# Fitting a minibinder to the surface of TsaE

The surface at issue here is a patchwork of loops, helices and bits of strand, where aromatic and aliphatic side chains mingle with polar and charged ones. It belongs to TsaE, a tRNA threonylcarbamoyladenosine biosynthesis protein, in this case from Chitinophaga.

The target sequence, which may be one domain of the protein: MEWTFSQEELSATAASFWQHYKGQHIFTLEGPMGAGKTTFVKALCAARGVEDATASPTFSIINEYAFSENGQQYSIYHLDLYRLKDEEEAIAAGVEDTLYREHAISFVEWPDIISDLLPPETVRLQLSVLPDKKRLLRVG

The starting design, a minibinder of 64 residues: GATPEEVEAFREFVRFPLRPIRESGIIPTEEEIIGFFRRMARRRLGPDYPDEDLLRMIAEVAAE

This is the structural model for those sequences.
Amino acid sequence: MEWTFSQEELSATAASFWQHYKGQHIFTLEGPMGAGKTTFVKALCAARGVEDATASPTFSIINEYAFSENGQQYSIYHLDLYRLKDEEEAIAAGVEDTLYREHAISFVEWPDIISDLLPPETVRLQLSVLPDKKRLLRVG
Amino acid sequence: GATPEEVEAFREFVRFPLRPIRESGIIPTEEEIIGFFRRMARRRLGPDYPDEDLLRMIAEVAAE
């Protein structure tokens, strides 16, 4: 599954993404520095109804964004593991607990150090920059 | 050894839905699911937790 999109199409792309992946809870998001991974996660949050998707705790390994759906409270977690050394450090930071929390959806940047903690149904996302400055989101 | 409380907590973890995306084609194989639960059981219940007990637990939960 792939999406090619401009900045103007970001919100529509986020909505289309959820039409295909609403039932999934754990995602990895890979791509070069500057590809727009954080911006894309914020668009995904906004498409689920997160009210403060543009506000970010900029220094946390695990950032939480809350939304309600059908009267139930959910959270989207954005995990940025870039600065962590290994799996043990990630576990101590609460990464495993976060991945398996009820009513939670996780997007994991820099997932290599926790590859063994990821369940087999993890959806792998790749975000790349095209020559015309559009983005390509590829699943798989 | 693992305590009865630890074993029951892990059994509840096995019930945690590992949901495949119907339209994504990402449907784990039985071997991938079992391999994942072996890794998690080694960490949460200890390296000596009997594999046959784990496989029985997985089968029982799957049949619920």
């Amino acid at each position: 599954m792939e999406w090619t999109f401009s900045q103007e199409e970001l919100s529509a792309t986020a909505a289309s993404f959820w039409q295909h992946y609403k039932g999934q809870h754990i995602f990895t998001l890979e791509g070069p520095m500057g590809a727009g991974k954080t911006t894309f996660v914020k668009a995904l949050c906004a498409a689920r109804g997160v009210e403060d998707a543009t506000a970010s705790p900029t220094f946390s390994i695990i950032n939480e964004y809350a939304f309600s759906e059908n009267g139930q409270q959910y959270s989207i977690y954005h995990l940025d593991l870039y600065r962590l050394k290994d799996e043990e450090e990630a576990i101590a930071a609460g990464v495993e607990d976060t991945l398996y929390r009820e009513h939670a959806i996780s997007f994991v940047e820099w997932p290599d150090i926790i590859s063994d903690l990821l369940p087999p149904e993890t959806v792998r996302l790749q975000l790349s920059v095209l020559p015309d400055k559009k983005r390509l989101l590829r699943v798989g | 050894g693992a305590t009865p409380e630890e074993v029951e907590a892990f059994r509840e973890f096995v019930r945690f839905p590992l949901r495949p995306i119907r339209e994504s084609g990402i449907i784990p194989t039985e071997e991938e699911i079992i391999g994942f639960f072996r890794r998690m059981a080694r960490r949460r219940l200890g390296p000596d937790y009997p594999d046959e007990d784990l496989l029985r637990m997985i089968a029982e939960v799957a049949a619920e």

Every structure and outcome below is a prediction, with no measured affinity behind it. Each mutant is made from the best design so far, called the reference, and is compared with it. The first reference is the starting design, which cannot be placed on the target with confidence.

## Arg19 to Met and Arg44 to Glu

The first mutant replaces two binder arginines: Arg19 in the first helix becomes Met, and Arg44 in the second becomes Glu. Neither arginine has a known partner on the target.

The predicted effect is negative, and the pair is dropped. The mutant has no reliable placement either, so contacts cannot explain the result.

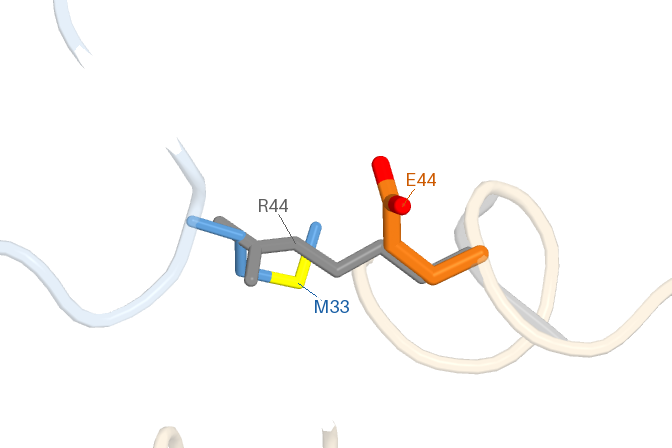
Binder Arg44 to Glu near target Met33, with the reference overlaid on the mutant's pose, the old side chain in gray, the new one in orange and the target residue in blue. Throughout, dashed lines are the polar contacts of just the one model drawn; some don't hold up in repeat predictions, and the text doesn't count them.

## Leu18 to Phe and Pro20 to His

Aromatic rings replace Leu18 and Pro20 in the binder's first helix, both without assignable contacts.

This mutant scores below the reference and is set aside. Its position on TsaE remains uncertain, and the effects of the two replacements cannot be separated.

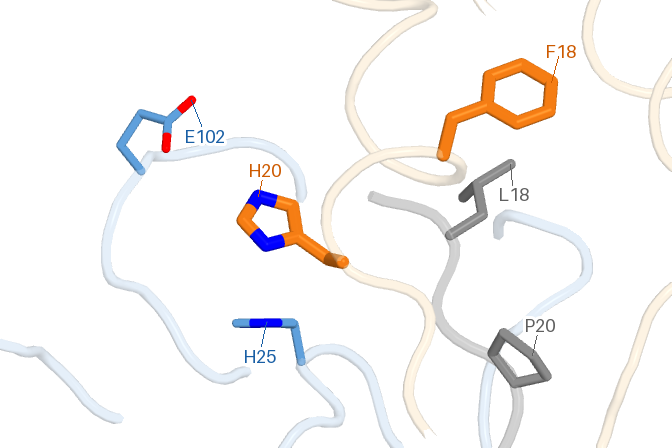
Binder Leu18 to Phe and Pro20 to His, overlaid beside target His25 and Glu102.

## Arg19 to Ala and Phe36 to Leu

Two binder side chains with unknown partners get smaller: Arg19 becomes Ala, and Phe36 in the second helix becomes Leu.

Together they are predicted to weaken binding, so neither is kept. There is no trustworthy interface from which to read a cause.

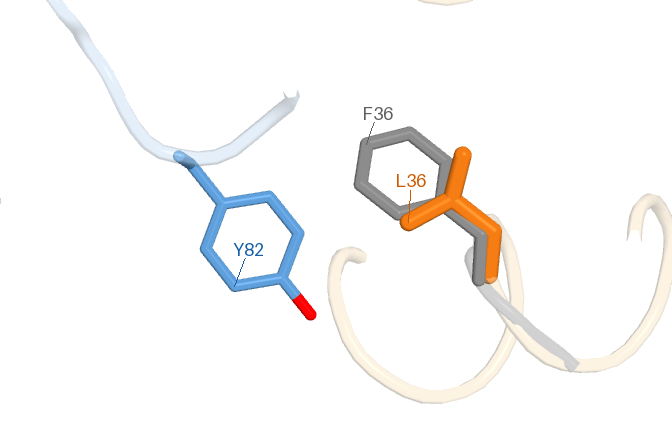
Binder Phe36 to Leu in an overlay with target Tyr82.

## Ser24 to Leu

Ser24, in a binder loop and with no established contacts, trades its hydroxyl for a larger hydrophobic group.

The mutant scores level with the reference, and serine stays. The extra nonpolar surface does not settle the binder on any site.

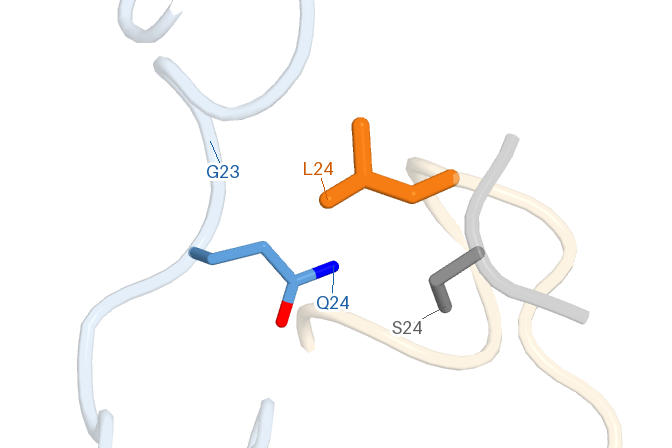
Binder Ser24 to Leu, overlaid next to target Gly23 and Gln24.

## Phe16 to Lys

In the binder's first helix, Phe16 gives way to a flexible, positively charged lysine. What the ring touches is unresolved.

Predicted binding is essentially unchanged, and so is the reference. With both placements uncertain, the tie says little about what this position prefers.

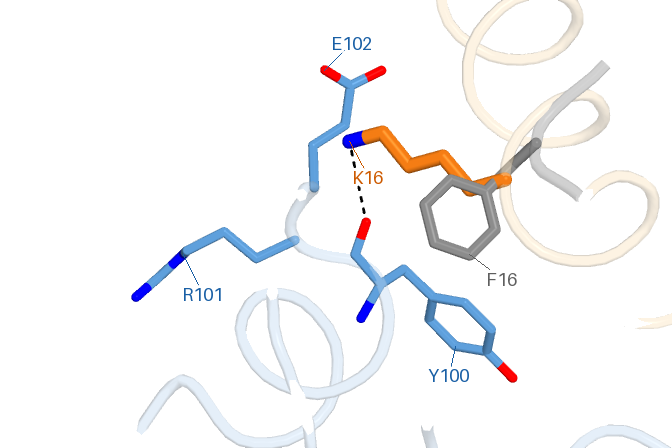
Binder Phe16 to Lys with target Tyr100, Arg101 and Glu102.

## Phe16 to His and Leu18 to Glu

Binder Phe16 and Leu18, hydrophobic residues with no defined partners, become the polar His and the acidic Glu.

The predicted effect is neutral, and the pair is not carried forward. This model does offer contacts: binder His16 grazes target Tyr100, and binder Glu18 makes a backbone hydrogen bond to target His25. They apparently add too little to matter.

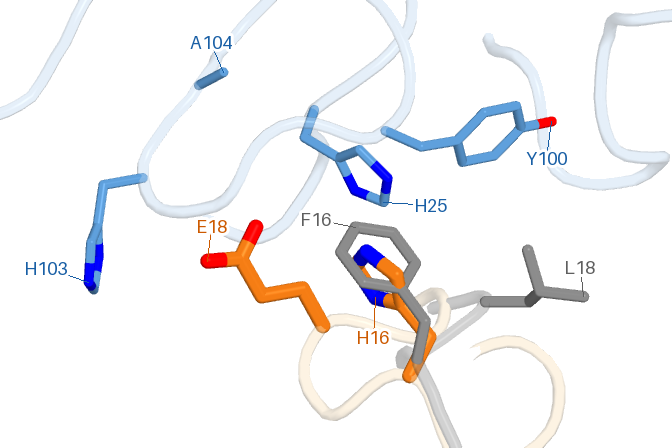
Binder Phe16 to His and Leu18 to Glu, overlaid among target His25, Tyr100, His103 and Ala104.

## Arg44 to Ile

Binder Arg44, still without an assigned partner, becomes an uncharged, branched isoleucine.

The replacement is expected to reduce affinity and is discarded. The lost charge or isoleucine's lower helix propensity could be responsible, but no dependable model of the complex is available to check either idea.

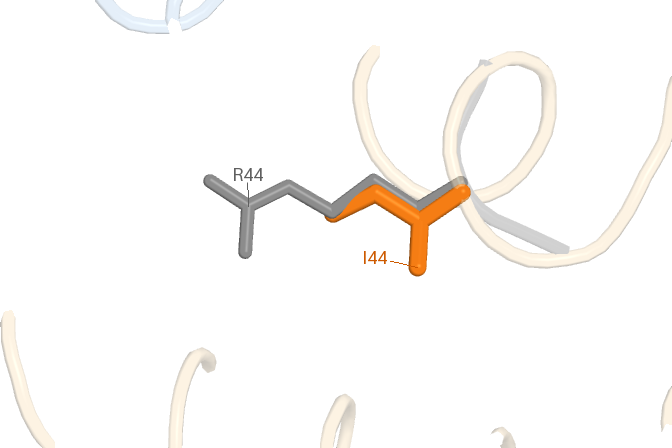
Binder Arg44 to Ile in overlay, with no target residue near enough to draw.

## Pro20 to Arg

Pro20, a rigid residue in the binder's first helix with no known contacts, becomes a long arginine rich in hydrogen bond donors.

This is predicted to strengthen binding, and the mutant becomes the reference. The binder now has a defined interface, where Arg20 lies against target His25 and hydrogen bonds to the backbone of target Leu99, Arg101 and Ala104.

Backbone carbonyls are natural acceptors for arginine's guanidinium group, so this side chain probably acts as an anchor. Removing a helical proline may also help. The earlier His20 mutant removes it too and scores below its reference, which hints that arginine itself matters, although the accompanying Leu18 to Phe clouds that comparison.

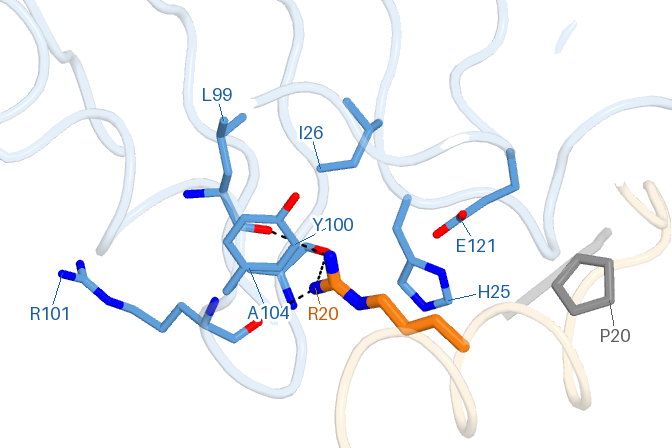
Binder Pro20 to Arg, overlaid among target His25, Ile26, Leu99, Tyr100, Arg101, Ala104 and Glu121.

## Ile26 to Phe and Phe36 to Leu

In the new reference, binder loop residue Ile26 touches target Gln24, while binder Phe36 nestles against target Tyr100, Leu118, Pro119 and Pro120. The first becomes Phe and the second Leu.

The pair is predicted to diminish binding and is not kept. The binder can no longer be placed reliably. Leucine may fill the hydrophobic patch less well than a broad ring, which would fit both mutants containing Leu36, but neither tests it alone.

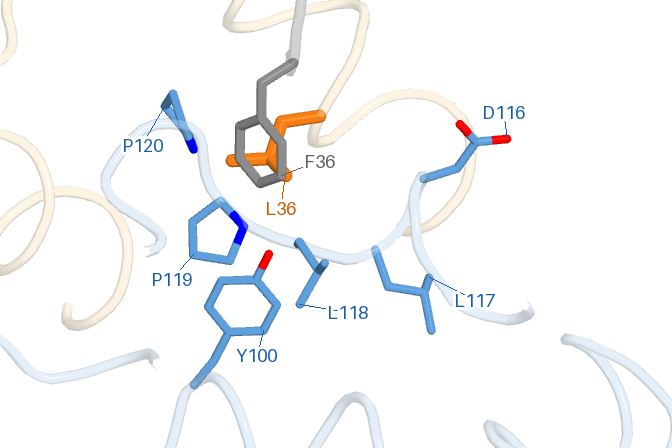
Binder Phe36 to Leu with target Tyr100 and the stretch from Asp116 to Pro120.

## Arg43 to Tyr

Arg43, in the binder's second helix, rests on target Ile91 and forms a salt bridge with target Glu96. It becomes a bulky but neutral tyrosine.

The mutant scores far below the reference, so arginine stays. Confidence in the binder's placement disappears as well. Tyrosine can supply nonpolar contact but cannot pair charges with a glutamate, suggesting that the salt bridge is an important support.

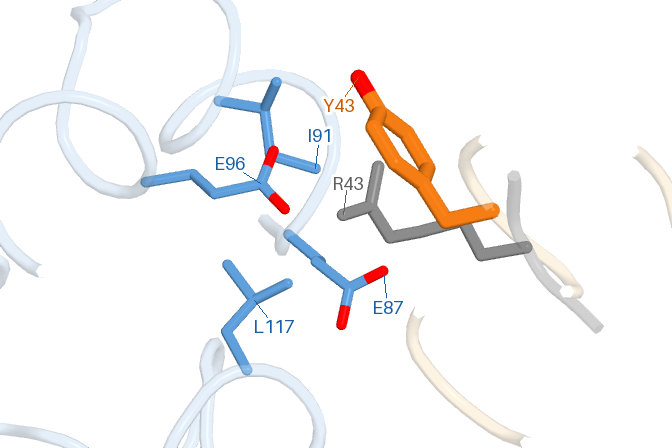
Binder Arg43 to Tyr with target Glu87, Ile91, Glu96 and Leu117.

## Arg39 to His

One helical turn away, binder Arg39 leans on target Asp116 and forms a salt bridge with it. Its replacement, histidine, is shorter and mostly uncharged.

Expected affinity holds about steady, and the reference is retained. His39 still touches Asp116, but exchanges the salt bridge for a hydrogen bond to target Glu87. Elsewhere, binder Ile21 and Ser24 gain contact with target Pro120 and Glu121, respectively, while binder Phe16, Ile26 and Pro28 part from target Arg101, Gln24 and Glu121. The gains and losses plausibly cancel.

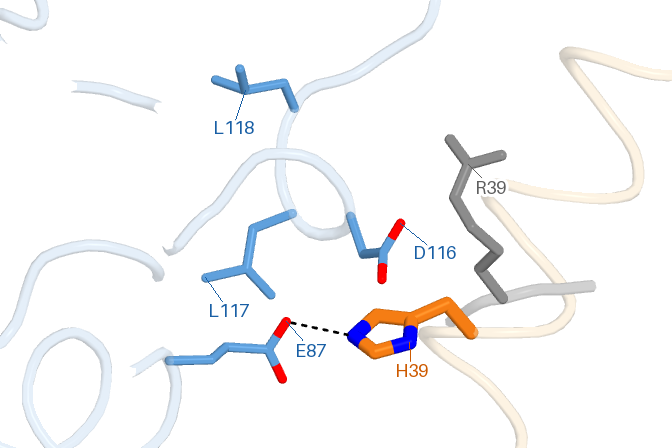
Binder Arg39 to His with target Glu87, Asp116, Leu117 and Leu118.

## Phe16 to Tyr and Arg39 to Lys

Both replacements are conservative. Binder Phe16, which lies along target Tyr100, Arg101 and Glu102, gains a hydroxyl, and binder Arg39, paired with target Asp116, becomes Lys.

The predicted effect is negative, and both are dropped. Tyr16 keeps the ring's partners and adds a hydrogen bond to the backbone of target Arg101, while Lys39 preserves the salt bridge. These contacts do not account for the decline.

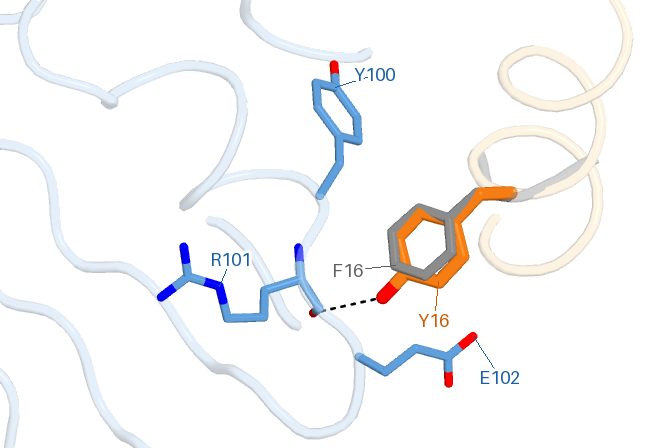
Binder Phe16 to Tyr with target Tyr100, Arg101 and Glu102.

## Pro17 to Gln

Pro17 sits in the binder's first helix, touching target Tyr100. It becomes glutamine, a longer residue tipped with an amide.

The replacement is predicted to boost binding greatly, and it joins Arg20 in the reference. Gln17 keeps the Tyr100 contact and reaches target Glu121 with a hydrogen bond. Binder Ser24 also meets Glu121, although Arg20 loses its bond to the backbone of target Ala104.

The likely benefit is twofold: the amide suits the target's carboxylate, and glutamine restores the backbone NH that proline lacks, which may steady the helix.

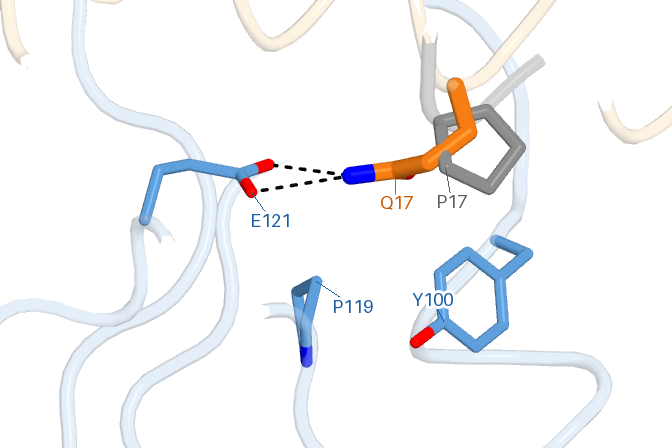
Binder Pro17 to Gln with target Tyr100, Pro119 and Glu121.

## Pro28 to Phe

Pro28, in the binder's loop, rests against target Pro120 and Glu121. Phenylalanine puts a larger ring in its place.

This mutant scores on a par with the reference and is not adopted. Phe28 touches the same residues. Binder Arg20 regains its bond to the target's Ala104 backbone, but binder Ile26 loses touch with target Gln24 and Glu121, so the added bulk seems only to redistribute contact.

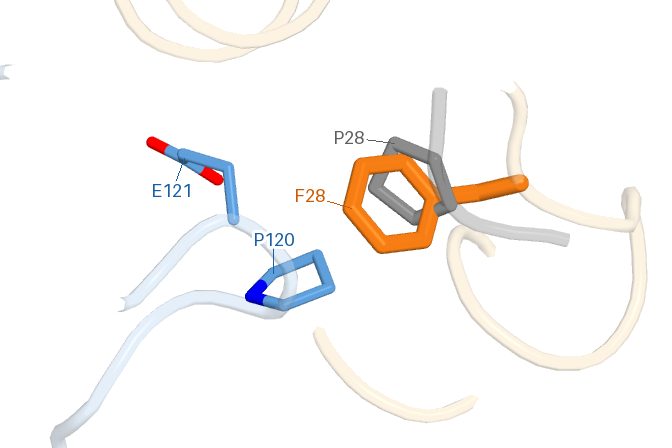
Binder Pro28 to Phe with target Pro120 and Glu121.

## Phe16 to Leu and Gly25 to Pro

Binder Phe16, spanning target Tyr100, Arg101 and Glu102, becomes Leu. Binder loop residue Gly25, which only brushes target Gln24, becomes Pro.

The combination is expected to enhance affinity, and both replacements enter the reference. Leu16 keeps only the Tyr100 contact, while Pro25 settles against target Tyr21. Binder Gln17 now touches target Pro119, and binder Glu23 hydrogen bonds to target His25. Target Gln24 loses its contact with binder Ile26, and its backbone hydrogen bond with binder Ser24 gives way to one involving a side chain.

Proline may stiffen the loop, and its ring often sits well on an aromatic face. Neither replacement is tested alone, however, so the credit belongs to the pair.

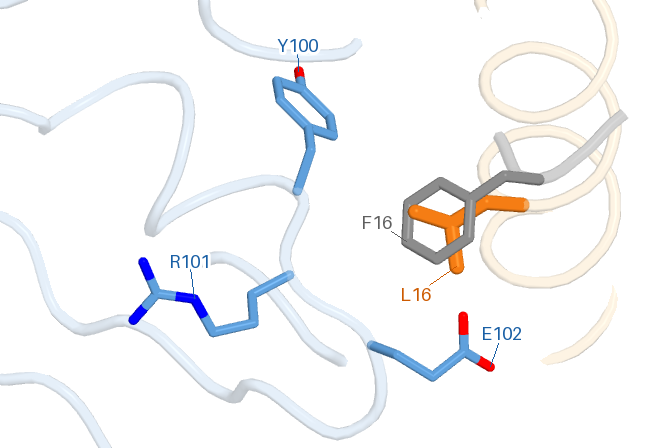
Binder Phe16 to Leu with target Tyr100, Arg101 and Glu102.

## Gln17 to Arg and Pro25 to Val

Binder Gln17, which touches target Pro119 and hydrogen bonds to target Glu121, becomes Arg. Binder Pro25, against target Tyr21, becomes Val.

The predicted effect is strongly negative, and the reference stands. Locally the new contacts look reasonable: Arg17 stays on Pro119 and forms a salt bridge with Glu121, and Val25 touches target Tyr21 and Gln24. Binder Met40 also reaches target Tyr100, and binder Arg43 pairs with target Glu87.

But binder Leu16 leaves Tyr100, and binder Arg20, while gaining a hydrogen bond to target His25, loses its bonds to the backbone of target Leu99 and Arg101. Disturbing that anchor may cost more than the new salt bridges repay, though either replacement could be the cause.

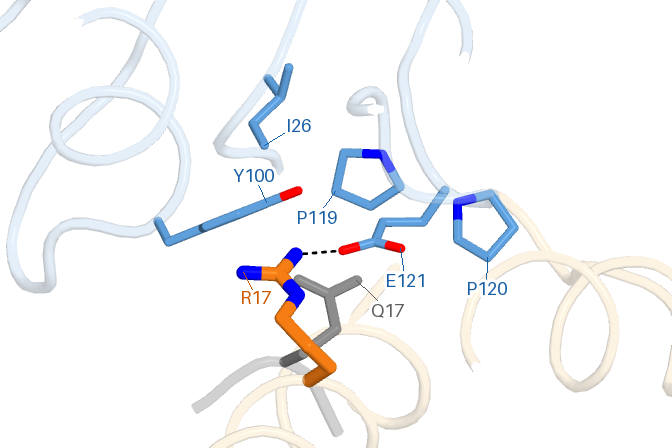
Binder Gln17 to Arg with target Ile26, Tyr100, Pro119, Pro120 and Glu121.

## The resulting design

The best design carries Phe16 to Leu, Pro17 to Gln, Pro20 to Arg and Gly25 to Pro. It scores far above the starting design, and its interface is predicted with confidence.

Its sequence: GATPEEVEAFREFVRLQLRRIRESPIIPTEEEIIGFFRRMARRRLGPDYPDEDLLRMIAEVAAE

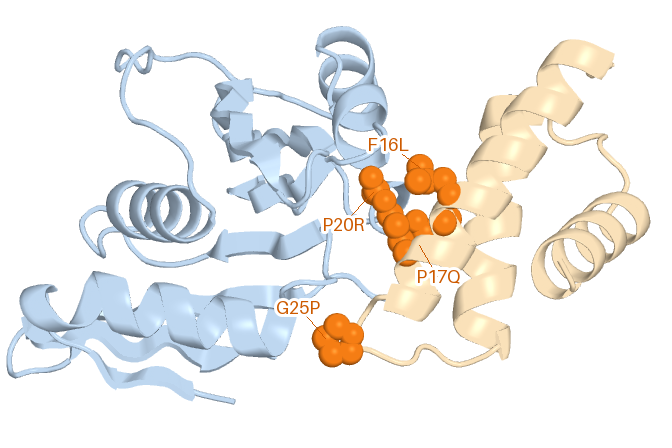
The whole final complex, with the target in pale blue, the binder in pale orange and the side chains that differ from the start as orange spheres.

## What TsaE wants from a binder

In the binder's first helix, the predictions favor long hydrogen bond donors over proline at positions 17 and 20. Gln17 meets target Glu121, and Arg20 engages the target backbone at Leu99 and Arg101. Each is supported by a single replacement. Nearby, hydrophobic Phe13 and Leu16 cover target Tyr100, and Arg19 pairs with target Glu102.

In the binder's loop, the favored arrangement has Pro25 against target Tyr21, a choice supported only together with Leu16. Nonpolar Ile26 and Pro28 lie along the target's Pro120, Glu121 and Val123, and a larger ring at position 28 brings no predicted gain.

In the second helix, the models favor aromatic Phe36 on the patch formed by target Tyr100 and Leu118 to Pro120, with Met40 on target Leu117. Positive charges meet the neighboring acids: binder Arg43 and Arg44 both pair with target Glu96, while position 39, facing target Asp116, accepts either Arg or His.

The predictions argue against tyrosine at binder position 43 and, more tentatively, against shrinking Phe36 or removing the charge of Arg19 or Arg44. They also caution against accepting extra salt bridges at the expense of Arg20's hold on the target backbone.